# Point mutations in a minibinder against a bacterial EndoU nuclease domain

The target is an EndoU nuclease domain-containing protein from Bacilli.

Target sequence: MENWGKKASRAKVPKVEIPEQSLKHANVGDFTVNPSTGKVSKMKGGGHGQTNIDFLKENGFEVNIEKTYPNGVRTGNVPHHKTPSKRTGTGQSWFPENWTGKDIETAGQQIASQPNFSSAKNGEVIFGDYNGVRVGVIKTDGKIGTIFPDGTKQP

Starting binder sequence: QEQEAALAALARARAIVNAKLMIIDELVDASKGNPGNRRRYKAIQRRLERLFQRLQRLRRFLSRNQ

Predicted complex (target, then binder):
């Protein structure tokens, strides 16, 4: 009976930790709040999942999809974004519509399992492929800081 | 034709600058809580944004002069 080798080789290979805040950042995004009204005012970062698009539309914010790659990755802009380069053109990227927060999480973990992630310095970007999508992961404080699709290069 | 080659080269330059902007935007965003890194990344971001706008103006100029 030879489950021994498989259990030993698979058992407790540590996944790179993804802080809950980093997953919410990558999927939903971060927003400012108008202190006078308490309402969401501007998008300020992350937001690469369909959940971000849904949240923007629920809050009445414009979302412009300018390009859709064959694999479903989308690029465009959010005029209510704090970052000027994301207000027009194709500065914002989103994972395929059918990707869930779990897909984003698993993609990040797979890219971070590459040998070049463990040797990367904080602030380095590591690229890899997951389910036909070119994915970038930024290392922050030894952990996955953010996860995003490459808006300029897809298979 | 020389104009087609110039427009193609410009397209490649714009694509390179756009790729760098997409990365630097994420780095600025990921540098919350680290003021030194954030300042450095924002400086790079501003330089890339200016370059991208110059390339856009050149593209419009070349397209208009066809």
């Amino acid at each position: 009976m030879e489950n021994w080798g498989k259990k030993a080789s698979r058992a407790k290979v540590p996944k790179v930790e993804i802080p809950e805040q980093s997953l919410k950042h990558a999927n939903v995004g971060d927003f400012t709040v108008n202190p006078s009204t308490g309402k969401v005012s501007k998008m300020k970062g992350g937001g690469h999942g369909q959940t971000n698009i849904d949240f923007l539309k629920e809050n009445g914010f414009e979302v412009n999809i300018e390009k859709t790659y064959p694999n479903g990755v989308r690029t465009g802009n959010v005029p209510h974004h704090k970052t000027p380069s994301k207000r027009t053109g194709t500065g914002q990227s989103w994972f395929p519509e059918n990707w869930t927060g779990k897909d984003i999480e698993t993609a990040g973990q797979q890219i971070a399992s590459q040998p070049n992630f463990s040797s990367a310095k904080n602030g380095e970007v590591i690229f890899g492929d997951y389910n036909g999508v070119r994915v970038g992961v930024i290392k922050t404080d030894g952990k996955i800081g953010t996860i995003f699709p490459d808006g300029t290069k897809q298979p | 034709q020389e104009q087609e080659a110039a427009l193609a080269a410009l397209a490649r330059a714009r694509a390179i600058v756009n790729a760098k902007l997409m990365i630097i935007d994420e780095l600025v965003d990921a540098s919350k809580g680290n003021p030194g890194n954030r300042r450095r990344y924002k400086a790079i971001q501003r330089r890339l944004e200016r370059l991208f706008q110059r390339l856009q103006r050149l593209r419009r100029f070349l397209s208009r002069n066809q």

All structures and outcomes are computed, not measured, with each mutation judged by how a model rates the predicted interface.

## 1. E49H

Binder E49, in helix 2, only grazes target P84 and S85. With histidine, predicted binding is essentially unchanged, and the starting design remains the baseline. H49 packs against both residues, but this closer contact appears to add little.

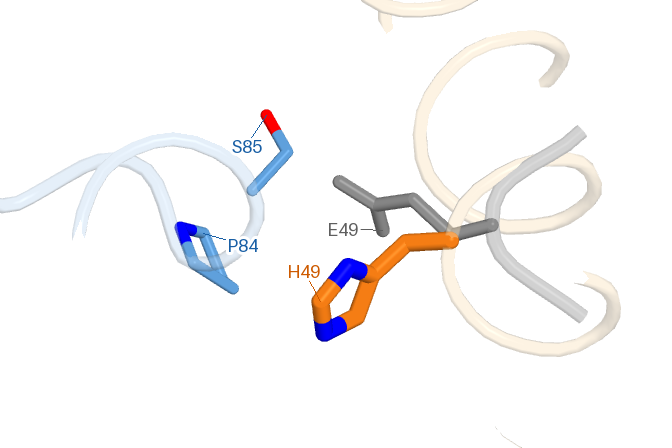
E49H beside target P84 and S85, with the old side chain gray, the new one orange and target residues blue. In every panel, a dashed line is a polar contact in that particular model; the text follows the consensus of the predictions, so the two can differ.

## 2. I23E

Binder I23, in helix 1, rests against F127 on a target strand. The modelled interface deteriorates with glutamate, and the baseline stands. E23 hardly reaches F127, and a carboxylate is probably a poor substitute for hydrocarbon against an aromatic ring.

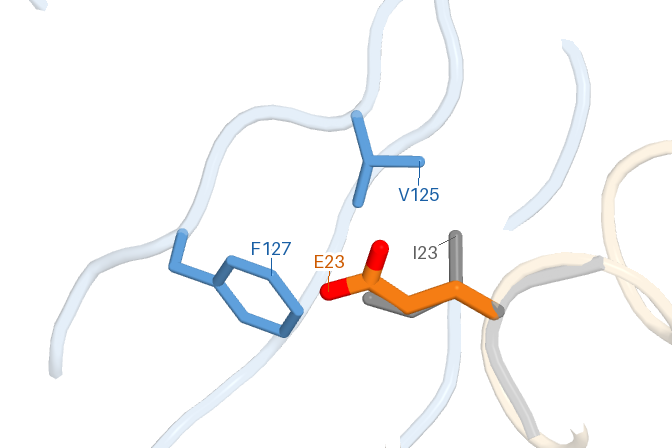
I23E with target V125 and F127.

## 3. D25E

Binder D25, in helix 1, hydrogen-bonds to target S85 and packs against K86. Glutamate is predicted to diminish binding and is not kept. The model cannot place this mutant with confidence, so its contacts are unknown. Since the charge is preserved, the extra length may be the difficulty.

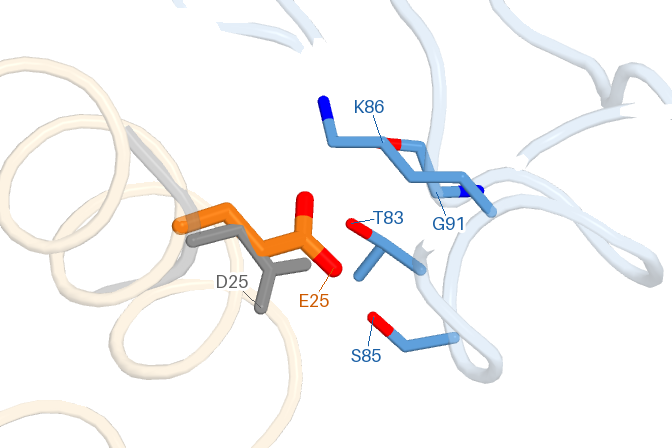
D25E laid onto the baseline pose, with target T83, S85, K86 and G91.

## 4. A30Q

Binder A30, in helix 1, touches target I138. With glutamine the modelled interface improves, and this mutant becomes the baseline.

Q30 retains the I138 contact, packs against target G145 and T146, and hydrogen-bonds to T140 and the G145 backbone. Its amide seems to reach polar groups on these strands that a methyl group cannot use, outweighing a lost contact between binder M22 and target T152.

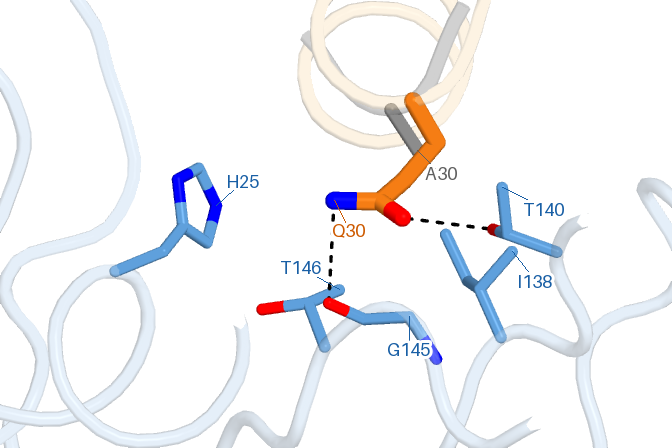
A30Q with target H25, I138, T140, G145 and T146.

## 5. D29S

In the current baseline, binder D29 in helix 1 lightly brushes target H25, K44, G45 and G46. The serine mutant is inferior by the score and is set aside. S29 keeps only a faint contact with H25. Aspartate's reach or charge may matter, although such weak contacts explain little.

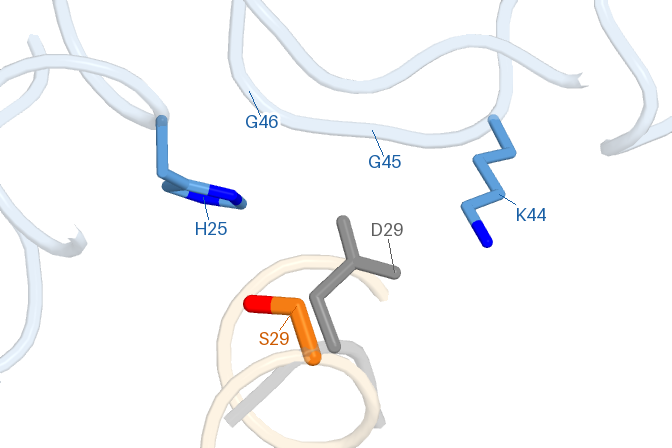
D29S with target H25, K44, G45 and G46.

## 6. D25N

Asparagine replaces binder D25, which hydrogen-bonds to target S85 and lies against K86. Predicted binding is about the same, so the baseline keeps aspartate. N25 preserves both contacts. Taken with D25E, this suggests that length and hydrogen-bond geometry matter more here than negative charge.

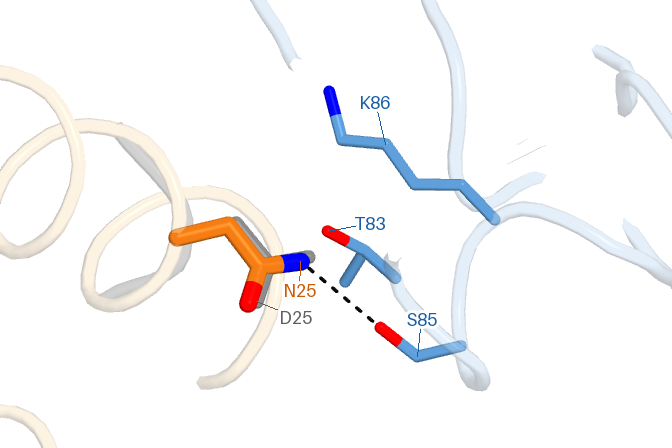
D25N with target T83, S85 and K86.

## 7. Q30M

Binder Q30 packs against target I138, G145 and T146 and hydrogen-bonds to T140 and the G145 backbone. Methionine reduces predicted binding, and glutamine stays.

M30 contacts target H25, G145 and T146 but forms neither hydrogen bond, while binder E26 gains packing against target I138 and T146. A side chain of similar length is apparently insufficient without the amide.

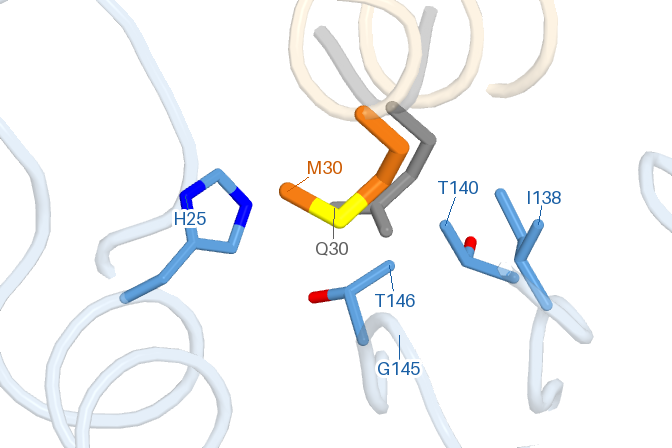
Q30M with target H25, I138, T140, G145 and T146.

## 8. D29E

Glutamate lengthens binder D29, which skims target H25 and K44 through G46. By the model, this mutant is less likely to bind, and it is dropped.

E29 packs against target H25 and G45 but brings its charge near target D30. Binder D25 gains a salt bridge to target K86, and binder E26 leaves target F148 for H25 and I138. Charge repulsion and the loss of F148 packing may offset the added contacts.

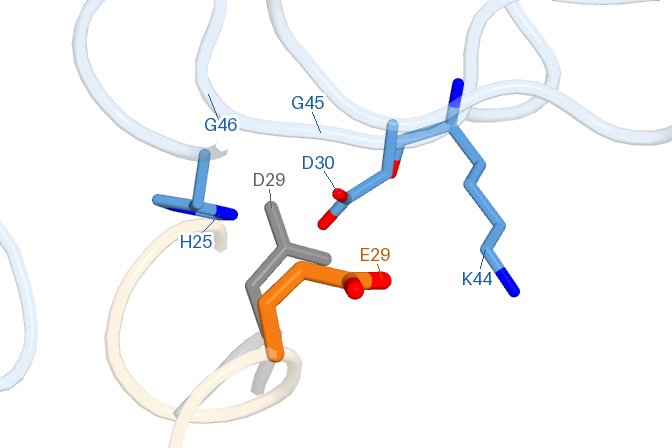
D29E with target H25, D30, K44, G45 and G46.

## 9. Q30L

Leucine replaces binder Q30, whose amide hydrogen-bonds to target T140 and the G145 backbone. The modelled interface deteriorates sharply, leaving the baseline in place.

L30 packs against target G145 and T146 without those bonds. Binder I23 and E26 both lose target F148, with I23 gaining V125 and E26 gaining H25 and I138. Binder N18 also loses its hydrogen bond to target T90. As with methionine, the missing amide probably hurts, and leucine's branching may additionally displace the helix.

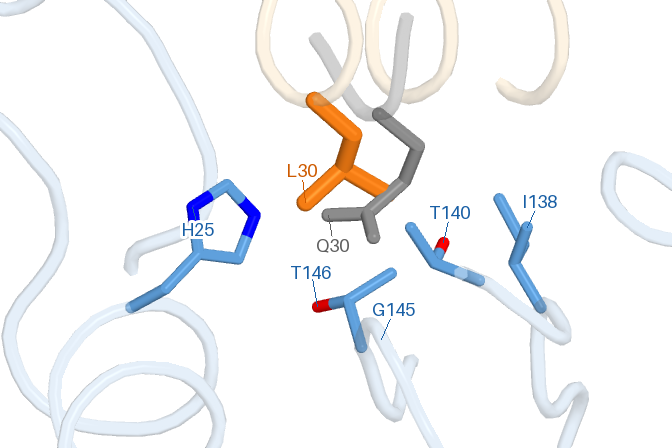
Q30L with target H25, I138, T140, G145 and T146.

## 10. N18S

Binder N18, in helix 1, hydrogen-bonds to T90 in a target loop. Predicted binding is reduced with serine, so asparagine is retained. S18 makes only marginal contact with T90, its hydroxyl presumably sitting too close to the helix to maintain the bond.

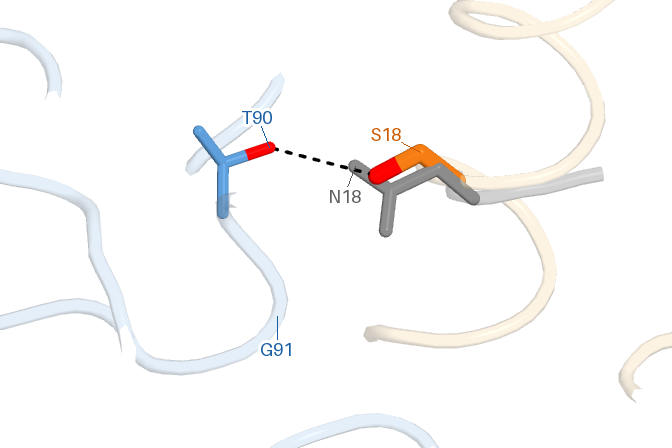
N18S with target T90 and G91.

## 11. D29F

Phenylalanine puts an aromatic ring at binder D29, which lies loosely beside target H25 and K44 through G46. The mutant is inferior by the score and is not carried forward.

F29 packs against target H25, D30 and K44. Binder D25 switches its hydrogen bond from target S85 to T83, binder N18 gains one to the target T90 backbone, and binder E26 and Q30 lose target F148 and I138, respectively. The ring may unsettle its neighbours. With serine and glutamate also inferior, aspartate's combination of size and charge seems to suit this polar patch.

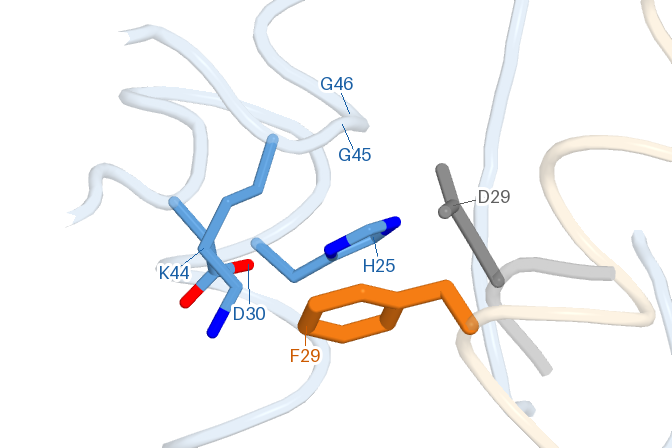
D29F with target H25, D30, K44, G45 and G46.

## 12. L21F

Binder L21, in helix 1, leans on target S85. Phenylalanine is predicted to diminish binding greatly and is rejected. F21 still packs against S85, and the only other change is that binder D29 approaches the like charge of target D30. These contacts do not account for so large an effect.

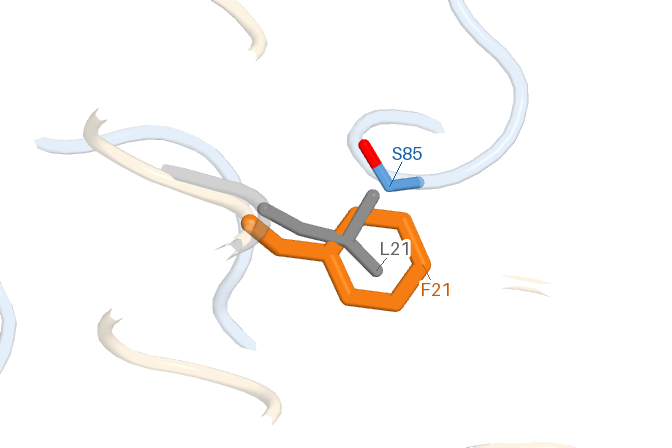
L21F with target S85.

## 13. M22N

Binder M22, in helix 1, packs against G91 and G151 in the target's loops. With asparagine the mutant is much less likely to bind, by the model, and methionine stays.

N22 trades that packing for a hydrogen bond to target K86. Binder I23 and E26 lose target F148, E26 gains I138, and binder D29 nears target D30. A long, flexible, nonpolar side chain probably covers the glycine surfaces in a way that a short amide cannot.

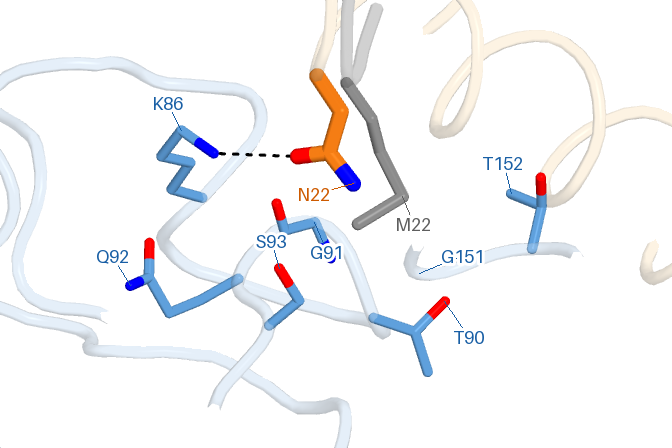
M22N with target K86, T90, G91, Q92, S93, G151 and T152.

## 14. A19Y

Binder A19, in helix 1, sits against T152 in a target loop. Tyrosine reduces predicted binding, and the baseline is unchanged.

Y19 packs against target F127 instead. Binder M22 moves from target G91 and G151 to F148, D150 and T152, and binder N18 loses its bond to target T90. Accommodating the ring appears to shift this end of the helix.

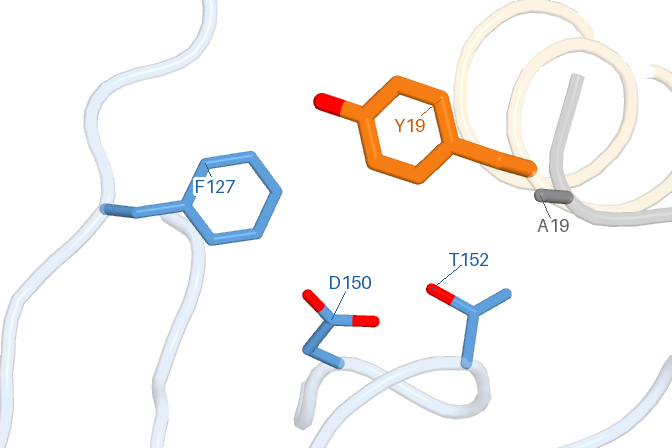
A19Y with target F127, D150 and T152.

## 15. A19I

Isoleucine replaces binder A19, whose methyl group meets target T152. The modelled interface deteriorates markedly, so alanine remains. The binder adopts a different pose, in which I19 has no consistent target contact. Together with A19Y, this suggests that the original pose leaves little room at this position.

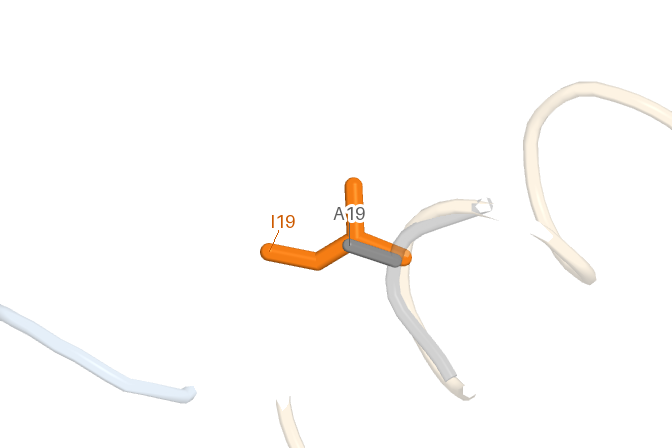
A19I, with the baseline binder laid onto the new pose and no target residue close enough to draw.

## 16. E49L

In the current baseline, binder E49 in helix 2 packs against target P84. Leucine leaves predicted binding about level and is not adopted. L49 contacts target P84 and S85, and binder D25 gains packing against target T83. The similar results for glutamate, histidine and leucine suggest a tolerant, peripheral position.

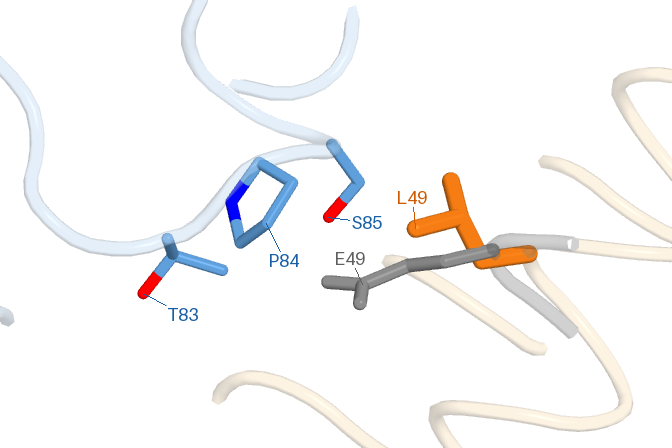
E49L with target T83, P84 and S85.

## 17. L27Q

Binder L27, in helix 1, packs against G123 and I138 on the target's strands. Glutamine is predicted to boost binding, and this mutant becomes the baseline.

Q27 hydrogen-bonds to the target G123 backbone and packs against V125. Binder M22 regains target T152, binder D25 contacts target T83, and binder D29 hydrogen-bonds to target H25. The amide probably satisfies a backbone group that leucine could only cover, and the helix may seat more closely as a result.

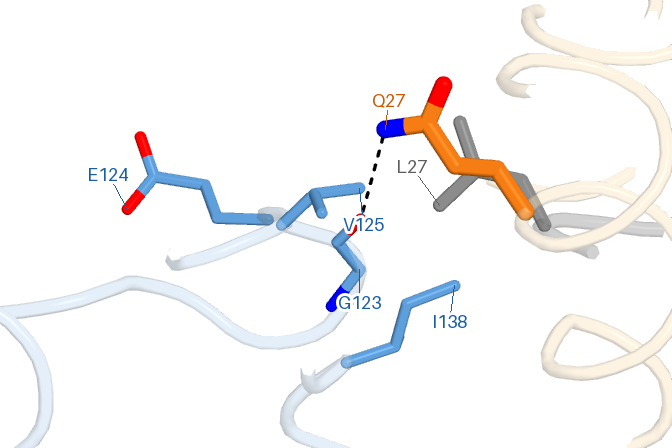
L27Q with target G123, E124, V125 and I138.

## Final design and predicted preferences of the target

The best design is L27Q/A30Q. It is far superior to the starting design by the score, and its interface is predicted with confidence.

Final binder sequence: QEQEAALAALARARAIVNAKLMIIDEQVDQSKGNPGNRRRYKAIQRRLERLFQRLQRLRRFLSRNQ

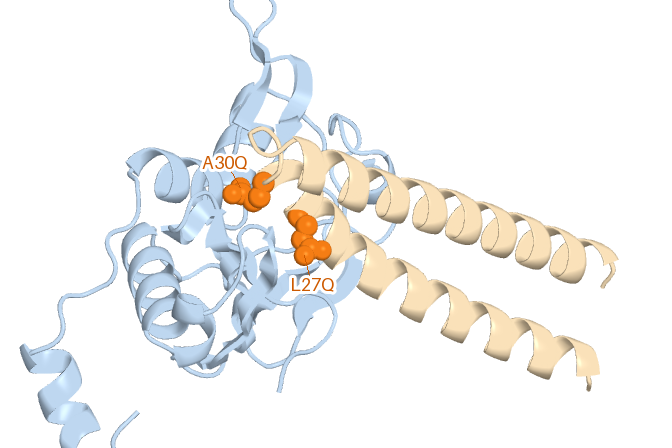
The final complex, with the target pale blue, the binder pale orange and the side chains that differ from the start shown as orange spheres.

Binder helix 1 carries most of the modelled interface. The predictions favor glutamine at positions 27 and 30, where the amides reach the target's G123 backbone and its T140 and G145, respectively. They also favor asparagine at 18 for target T90, small alanine at 19 against T152, leucine over phenylalanine at 21, and nonpolar packing from methionine at 22 and isoleucine at 23. Position 25 accepts aspartate or asparagine beside target S85, while position 29 prefers aspartate near target H25 despite the neighbouring D30.

Binder E26 hydrogen-bonds to target H48, forms a salt bridge with K86 and packs against F148. In helix 2, binder N37 and Y41 hydrogen-bond to the target backbone at N122 and G123. These positions are not mutated here, so their importance is inferred from contacts alone. Position 49 tolerates varied side chains.

The predictions argue against bulk at 19, shortening at 18, a short polar residue at 22, an acid at 23, lengthening at 25, resizing at 29 and hydrophobic replacements at 30. Across these mutants, the model favors hydrogen bonds to the target's strands that preserve the packing of helix 1 over contacts gained at the expense of neighbouring ones.